Antibody replacements at the surface of ribonuclease VapC

The target was VapC, an actinomycete ribonuclease from a family best known as the toxins of bacterial toxin-antitoxin pairs. The site comprised a helix-and-loop stretch from its fourteenth to its twenty-fourth residue and a second, mostly helical stretch further along, together offering charged and hydrophobic side chains.

Target sequence: MTLAVVDASVLAAFYAVDDSRRARIAERLSIGDTLFAPAHLDVEIVSALRGMALGIPELDRIVPEALAHLARFPIRRMPLSPLLNRAWELRDNLTVYDAAYVALAERLNAVLVTCDAKLANASGPECTFEQIA

Starting antibody Fv: VH: QVQLKESGPDLVQPSQTLSLTCTVSGFSLTNYQVHWVRQPPGKGLEWVGTLWGDGSTNYNSALKSRLSISRDTSKNQVFLKLSSLETEDTAMYYCTRAWRLKPIPGFFDYWGQGTSVTVSS VL: DIQMTQTTSSLSASLGDRVTFSCRASQDISKGLNWYQQKPDGTVKLLIFYADVLRSGVPSRFSGSGSGTDYSLTIANLEQEDFATYFCQQKDPYTSTFGSGTKLEIK

This is the structural model for those sequences.
Amino acid sequence: MTLAVVDASVLAAFYAVDDSRRARIAERLSIGDTLFAPAHLDVEIVSALRGMALGIPELDRIVPEALAHLARFPIRRMPLSPLLNRAWELRDNLTVYDAAYVALAERLNAVLVTCDAKLANASGPECTFEQIA
Amino acid sequence: QVQLKESGPDLVQPSQTLSLTCTVSGFSLTNYQVHWVRQPPGKGLEWVGTLWGDGSTNYNSALKSRLSISRDTSKNQVFLKLSSLETEDTAMYYCTRAWRLKPIPGFFDYWGQGTSVTVSS
Amino acid sequence: DIQMTQTTSSLSASLGDRVTFSCRASQDISKGLNWYQQKPDGTVKLLIFYADVLRSGVPSRFSGSGSGTDYSLTIANLEQEDFATYFCQQKDPYTSTFGSGTKLEIK
Repeated sequence: MTLAVVDASVLAAFYAVDDSRRARIAERLSIGDTLFAPAHLDVEIVSALRGMALGIPELDRIVPEALAHLARFPIRRMPLSPLLNRAWELRDNLTVYDAAYVALAERLNAVLVTCDAKLANASGPECTFEQIA
Repeated sequence: QVQLKESGPDLVQPSQTLSLTCTVSGFSLTNYQVHWVRQPPGKGLEWVGTLWGDGSTNYNSALKSRLSISRDTSKNQVFLKLSSLETEDTAMYYCTRAWRLKPIPGFFDYWGQGTSVTVSS
Repeated sequence: DIQMTQTTSSLSASLGDRVTFSCRASQDISKGLNWYQQKPDGTVKLLIFYADVLRSGVPSRFSGSGSGTDYSLTIANLEQEDFATYFCQQKDPYTSTFGSGTKLEIK
């Protein structure tokens, strides 16, 4: 049992991606690690669901159920303000949004779990990545 | 506008292989599931199998040994092949679209009109 | 395997009536229950998903209810177009099971 930071790509795929990664993601999230994310995770997921709703009218009626599930999901949301200096240091290599995940993973000495190969291969981070392909 | 349309032979013989095509429009096969559902005469609906957005499949266990579902994304087509046909395979065959958002279970939101298949010697 | 039971094979009713269809699951399905209408010509349409959420474009005279193992579909103020067969469905990520259907016939 270890510490893990999960990013928005993992959670978005957990909720809505209809592909083979869904089983691997569900398994990875259930192995008993303590899960963390920066607090902006939740807004990123809402934004992803909004993008999907443009093509699926029924989503307007069921997104609240998914958001309630997300709010209760056993992932610890961490404040952004302690992460700002490290996110600034990474600004030339990463978006600030991604850098917050990296800063948290470094601070916690945790693996950063992501579906995003570009993030997993970036230079600058000092944390270990676990990519779900 | 989302549409699905089934096509294929209406009469086939036992022991042959049924080949059906579902032609879709108004959505991408890579973003949605497509399912096959059949209804024998005078009976209820029976789920046959699923094609997922990544091309993987899942089949009704009773049909699995004879069933193959595939696609051609460039032509917007999903295919059903059912081998070693028996008269009990006589049914209306539908293709239908599904998707889901956790924790809500999925549902079949758009259906084709169905195509009638008779298996008779 | 989850079994879906619709014990009534047919119902008779008049225009303007209120009718209720019943569906029972062999185990708790946590509102994972959908309702479909099949017209005599074979056309199938989704009416209600997640037990009680009305599909966009379906008339408000249709409603769903239930939880656990017992679910219902209600049509208020029946219209000519409502005489059809109604199926319930349990769906999980990997499989799907339908009830046997209830045909609504004009009295």

Every structure and binding outcome here was computed, and none was measured. Antibody residues carry H: or L: for heavy or light chain and are numbered sequentially along each; unprefixed residues are the target's. Each mutant was made from, and compared with, the best design so far, called the reference. The first reference was the starting antibody, which could not be placed reliably on VapC.

1. With H:arginine 100 to tyrosine in CDR-H3 and L:serine 56 to glutamine in CDR-L2, the binder likely ranked below the reference. The replacements removed a positive charge and lengthened a polar side chain, but neither design had a dependable pose from which to read contacts.

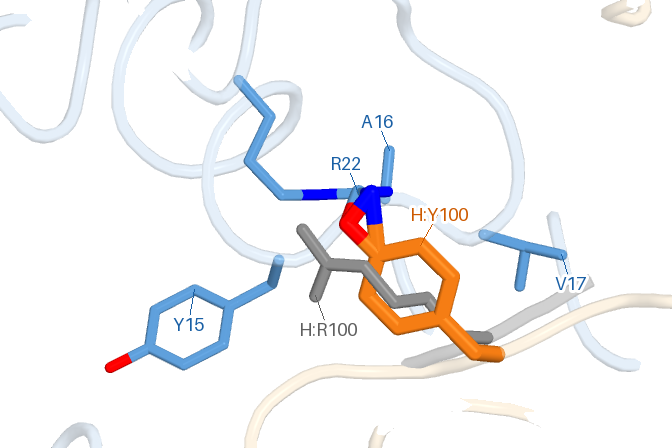
H:arginine 100 to tyrosine beside Tyr15, Val17 and Arg22, with the old side chain gray, the new one orange and target residues blue. Only one of the repeated predictions is pictured each time, with dashes for its possible hydrogen bonds; a bond that most other predictions lack is treated as absent in the text.

2. In the mutant combining H:tyrosine 32 to valine, H:arginine 100 to lysine and H:leucine 101 to isoleucine, predicted recognition was poorer. CDR-H1 lost a ring, while CDR-H3 kept its charge and hydrophobic character. The pose remained uncertain.

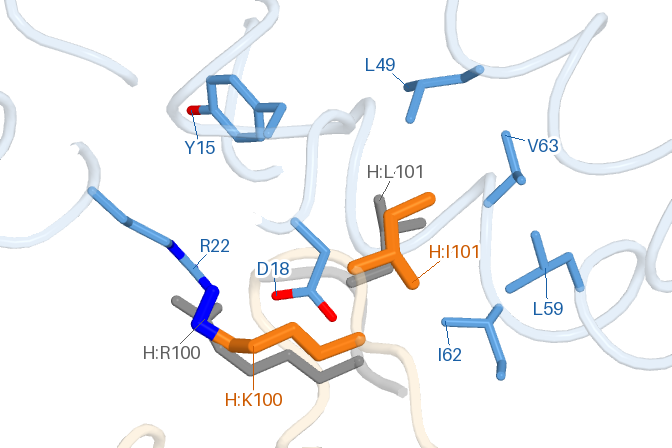
H:leucine 101 to isoleucine and H:arginine 100 to lysine, with Asp18, Arg22, Leu59 and Ile62.

3. The binder with H:aspartate 54 to glycine and H:tryptophan 99 to histidine underperformed the reference in the model. CDR-H2 gave up an acid and CDR-H3 some aromatic bulk, with no trustworthy contacts to explain the decline.

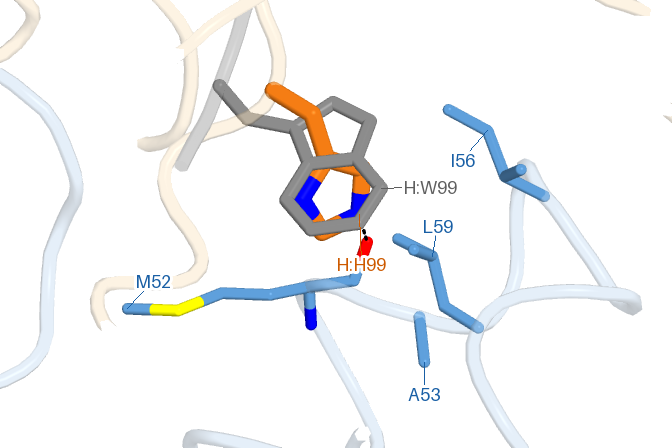
H:tryptophan 99 to histidine near Met52, Ile56 and Leu59, with the old binder laid onto the new pose.

4. Next came H:aspartate 54 to tyrosine, H:arginine 100 to glycine and H:proline 103 to leucine, which together worsened predicted binding. Adding glycine and removing proline could have loosened CDR-H3, although the unsettled pose left that as conjecture.

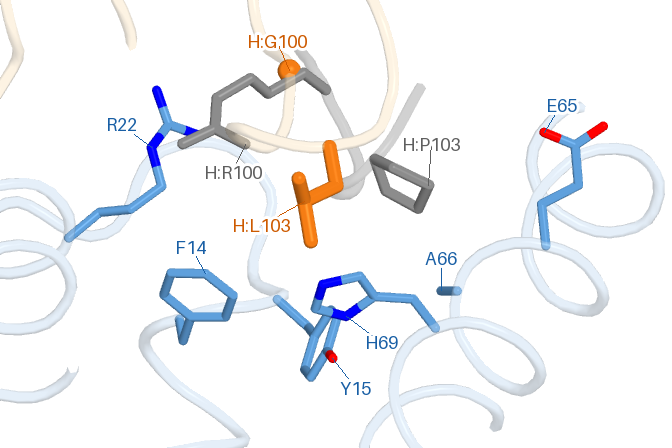
H:proline 103 to leucine and H:arginine 100 to glycine, with Tyr15, Arg22, Glu65 and His69.

5. With H:phenylalanine 107 to valine and L:leucine 54 to phenylalanine, the binder was expected to rank below the reference. Removing a ring from CDR-H3 and adding one to CDR-L2 yielded no convincing interface.

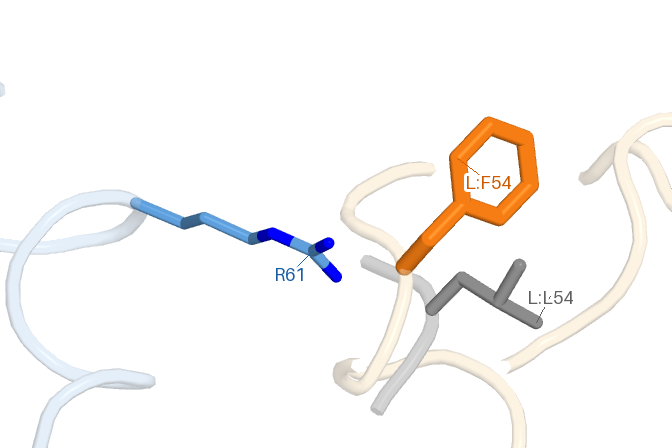
L:leucine 54 to phenylalanine, shown with Arg61.

6. In the mutant carrying H:tyrosine 32 to tryptophan, H:glycine 53 to serine and H:phenylalanine 107 to glycine, modelled recognition was poorer. CDR-H1 and CDR-H2 gained bulk while CDR-H3 lost a side chain. Again, no contacts could be trusted.

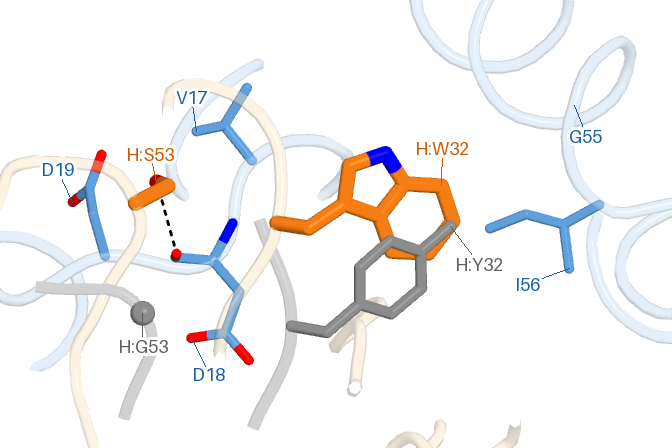
H:tyrosine 32 to tryptophan and H:glycine 53 to serine, with Val17, Asp18 and Asp19.

7. The binder with H:asparagine 31 to lysine, H:tryptophan 52 to glutamine and H:proline 103 to histidine was predicted to underperform the reference. All the heavy-chain CDRs became more polar, and the antibody's placement stayed unresolved.

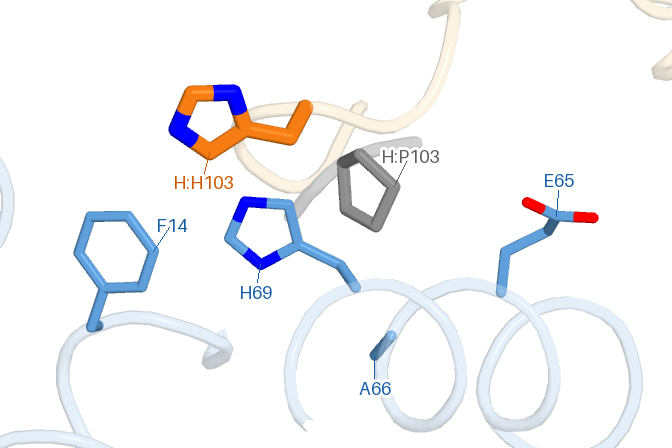
H:proline 103 to histidine, with Phe14, Glu65, Ala66 and His69.

8. The combination of H:tyrosine 32 to phenylalanine, H:lysine 102 to leucine and H:proline 105 to serine worsened computed binding. CDR-H1 lost a hydroxyl, and CDR-H3 a charge and a rigid residue. No reliable pose emerged, so the starting antibody remained the reference.

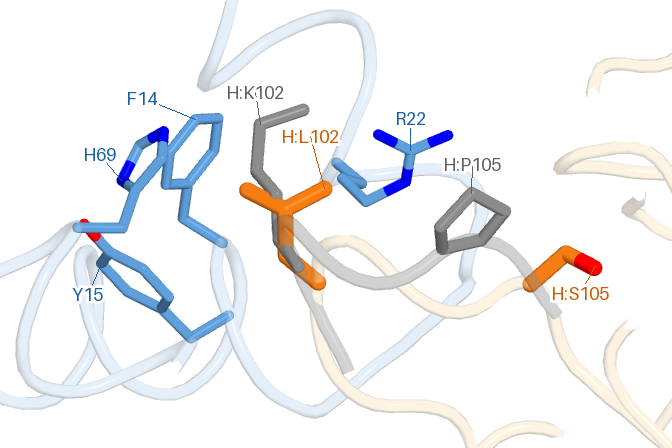
H:lysine 102 to leucine and H:proline 105 to serine, with Phe14, Tyr15, Arg22 and His69.

9. With H:lysine 102 to phenylalanine, H:isoleucine 104 to valine and H:aspartate 109 to phenylalanine, the binder likely ranked far above the reference. A well-defined interface appeared. H:Phe102 nestled against Phe14, Tyr15, Arg22 and His69, and its backbone hydrogen-bonded to that of Tyr15. H:Val104 rested on Ile62 and Glu65, and H:Phe109 on Glu58. A ring plausibly suited the aromatic cluster better than lysine, while removing the aspartate may have avoided repulsion from Glu58. No replacement could be credited alone, and all were carried into the new reference.

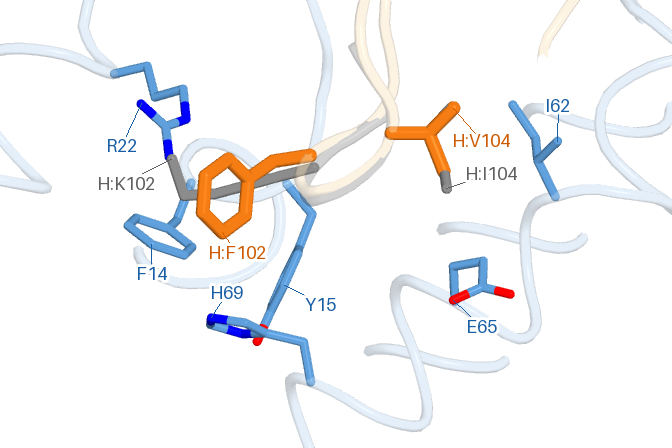
H:lysine 102 to phenylalanine and H:isoleucine 104 to valine, with Phe14, Tyr15, Ile62 and His69.

10. In the mutant with H:arginine 100 to serine, H:phenylalanine 109 to valine and L:tyrosine 50 to lysine, predicted recognition was far poorer. The pose became uncertain again. In the reference, H:Phe109 had covered Glu58, and L:Tyr50 had lain against Ile62 and Glu65, hydrogen-bonding to the latter. Losing these rings may have outweighed any relief from removing H:Arg100, whose positive charge sat close to Arg22.

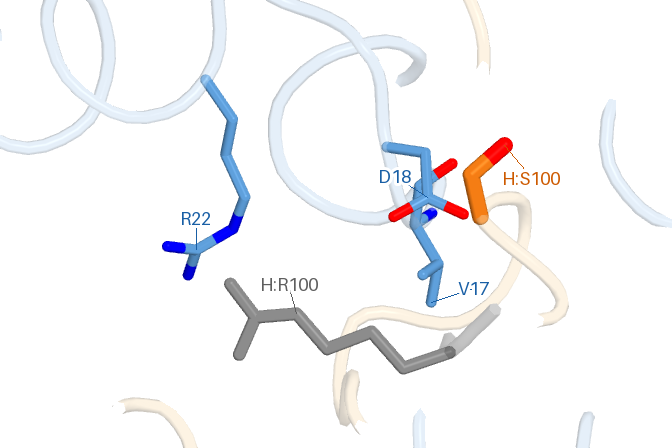
H:arginine 100 to serine near Val17, Asp18 and Arg22, with the mutant laid onto the earlier design's pose.

11. The binder with H:glutamine 33 to tyrosine, H:aspartate 54 to histidine and H:phenylalanine 102 to tryptophan was expected to underperform the reference. H:Gln33 had hydrogen-bonded to Asp18, whereas the tyrosine only grazed Asp18 and Asp19. H:His54 traded a faint contact with Ser20 for packing on Ala133. H:Trp102 kept the aromatic cluster and backbone bond but left Arg22 for Glu65 and Ala66. Meanwhile, H:Leu101 lost Tyr15 and Ala66, and H:Pro103 lost Ala66, suggesting that the larger ring displaced its neighbors. New hydrogen bonds from H:Arg100 to the Phe14 and Tyr15 backbones apparently did not compensate.

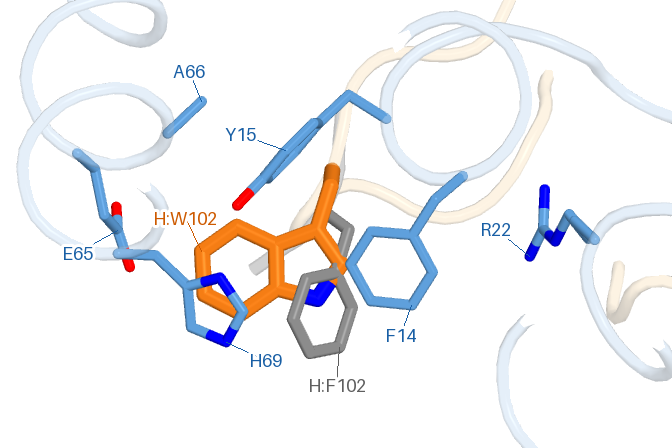
H:phenylalanine 102 to tryptophan, with Phe14, Tyr15, Ala66 and His69.

12. The pair H:arginine 100 to tyrosine and L:serine 56 to glutamine, now applied to the ninth mutant, worsened predicted binding. H:Tyr100 removed the like-charge pairing with Arg22, packing against and hydrogen-bonding to both that residue and Val17. L:Gln56 kept a backbone hydrogen bond to Glu58 but shifted its packing from Glu58 to Pro57. H:Trp52 gained Ser20, while H:Leu101 lost Tyr15. These mixed changes did not clearly explain the decline, and the reference stood.

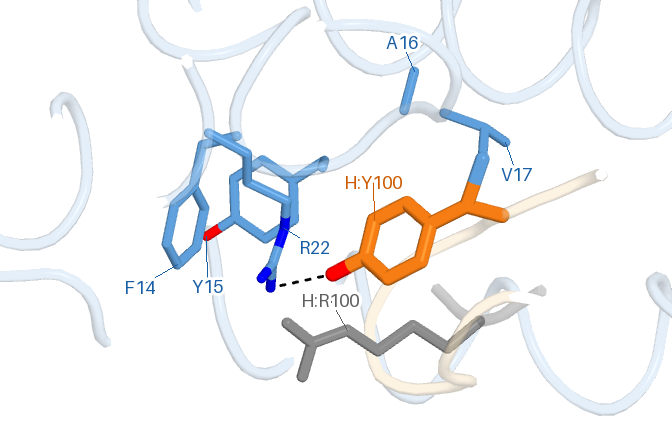
H:arginine 100 to tyrosine, with Tyr15, Val17 and Arg22.

13. With H:glutamine 33 to glycine, H:tryptophan 99 to isoleucine and H:arginine 100 to tyrosine, the binder likely ranked above the reference. H:Gly33 gave up glutamine's hydrogen bond to Asp18, but H:His35 supplied one, perhaps using the vacated space. H:Ile99 contacted Ile56, whereas tryptophan had contacted Leu59. H:Tyr100 lay along Tyr15 to Asp18 and against Arg22, hydrogen-bonding to the Phe14 backbone. H:Leu101 exchanged Tyr15 and Ala66 for Met52, and H:Phe102 lost Arg22. Since the same tyrosine had appeared in poorer mutants, any benefit probably depended on the accompanying replacements. This mutant became the reference.

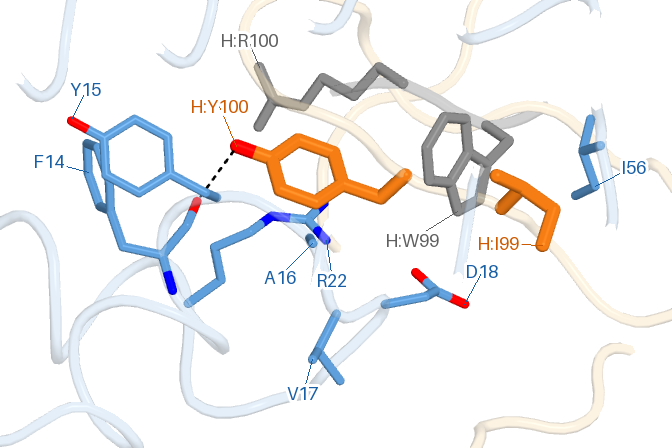
H:arginine 100 to tyrosine and H:tryptophan 99 to isoleucine, with Tyr15, Asp18, Arg22 and Ile56.

14. In the mutant with H:leucine 101 to isoleucine and L:proline 93 to glutamate, modelled recognition was better. H:Ile101 retained the hydrophobic patch of Met52, Leu59 and Ile62 but lost Val63. In CDR-L3, proline had only brushed Arg22, whereas L:Glu93 formed a salt bridge with it, a plausible though unisolated source of the gain. The backbones of H:Gly33 and H:Gly53 gained hydrogen bonds to Asp18 and Asp19, respectively, while H:Ile99 lost Ile56 and H:Tyr100 released Phe14 and Tyr15. Both replacements were kept.

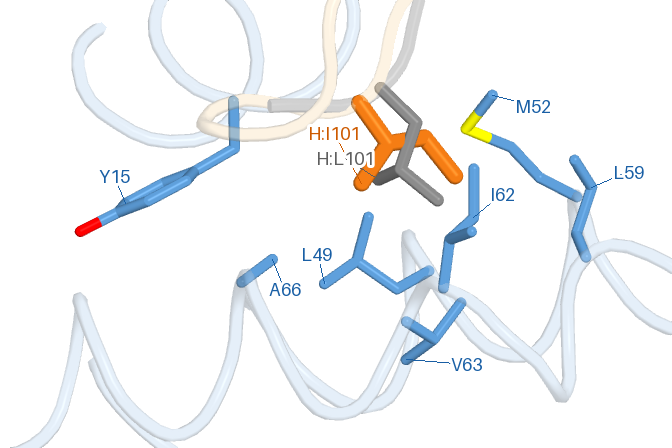
H:leucine 101 to isoleucine, with Met52, Leu59, Ile62 and Val63.

The fourteenth mutant was the best overall, with a confidently modelled interface and far better predicted binding than the start. It combined the replacements of mutants 9, 13 and 14.

Final antibody Fv: VH: QVQLKESGPDLVQPSQTLSLTCTVSGFSLTNYGVHWVRQPPGKGLEWVGTLWGDGSTNYNSALKSRLSISRDTSKNQVFLKLSSLETEDTAMYYCTRAIYIFPVPGFFFYWGQGTSVTVSS VL: DIQMTQTTSSLSASLGDRVTFSCRASQDISKGLNWYQQKPDGTVKLLIFYADVLRSGVPSRFSGSGSGTDYSLTIANLEQEDFATYFCQQKDEYTSTFGSGTKLEIK

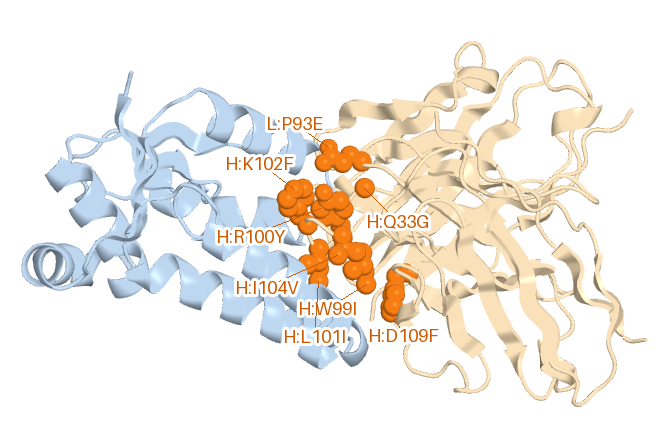
The whole final complex, with the target pale blue, the binder pale orange and side chains that differ from the start as orange spheres.

For this target, the predictions favored a hydrophobic CDR-H3 surrounded by matched polar partners. Its center was a phenylalanine at H:102 against Phe14, Tyr15 and His69. Aliphatic side chains at H:101 and H:104 covered the Met52, Leu59 and Ile62 patch, supported by rings at H:107, H:109, L:49 and L:50. The Asp18 loop suited glycines at H:33 and H:53, with H:His35 and L:Lys91 meeting its charge. Arg22 suited tyrosine at H:100 and glutamate at L:93, while H:Asp54 paired with Arg24 and L:Asp52 with Arg61.

With the caution that every replacement was tested alongside others, the predictions argued against extra bulk at H:33, H:102 or L:56, losing the rings at H:109 and L:50, and leaving a positive charge beside Arg22.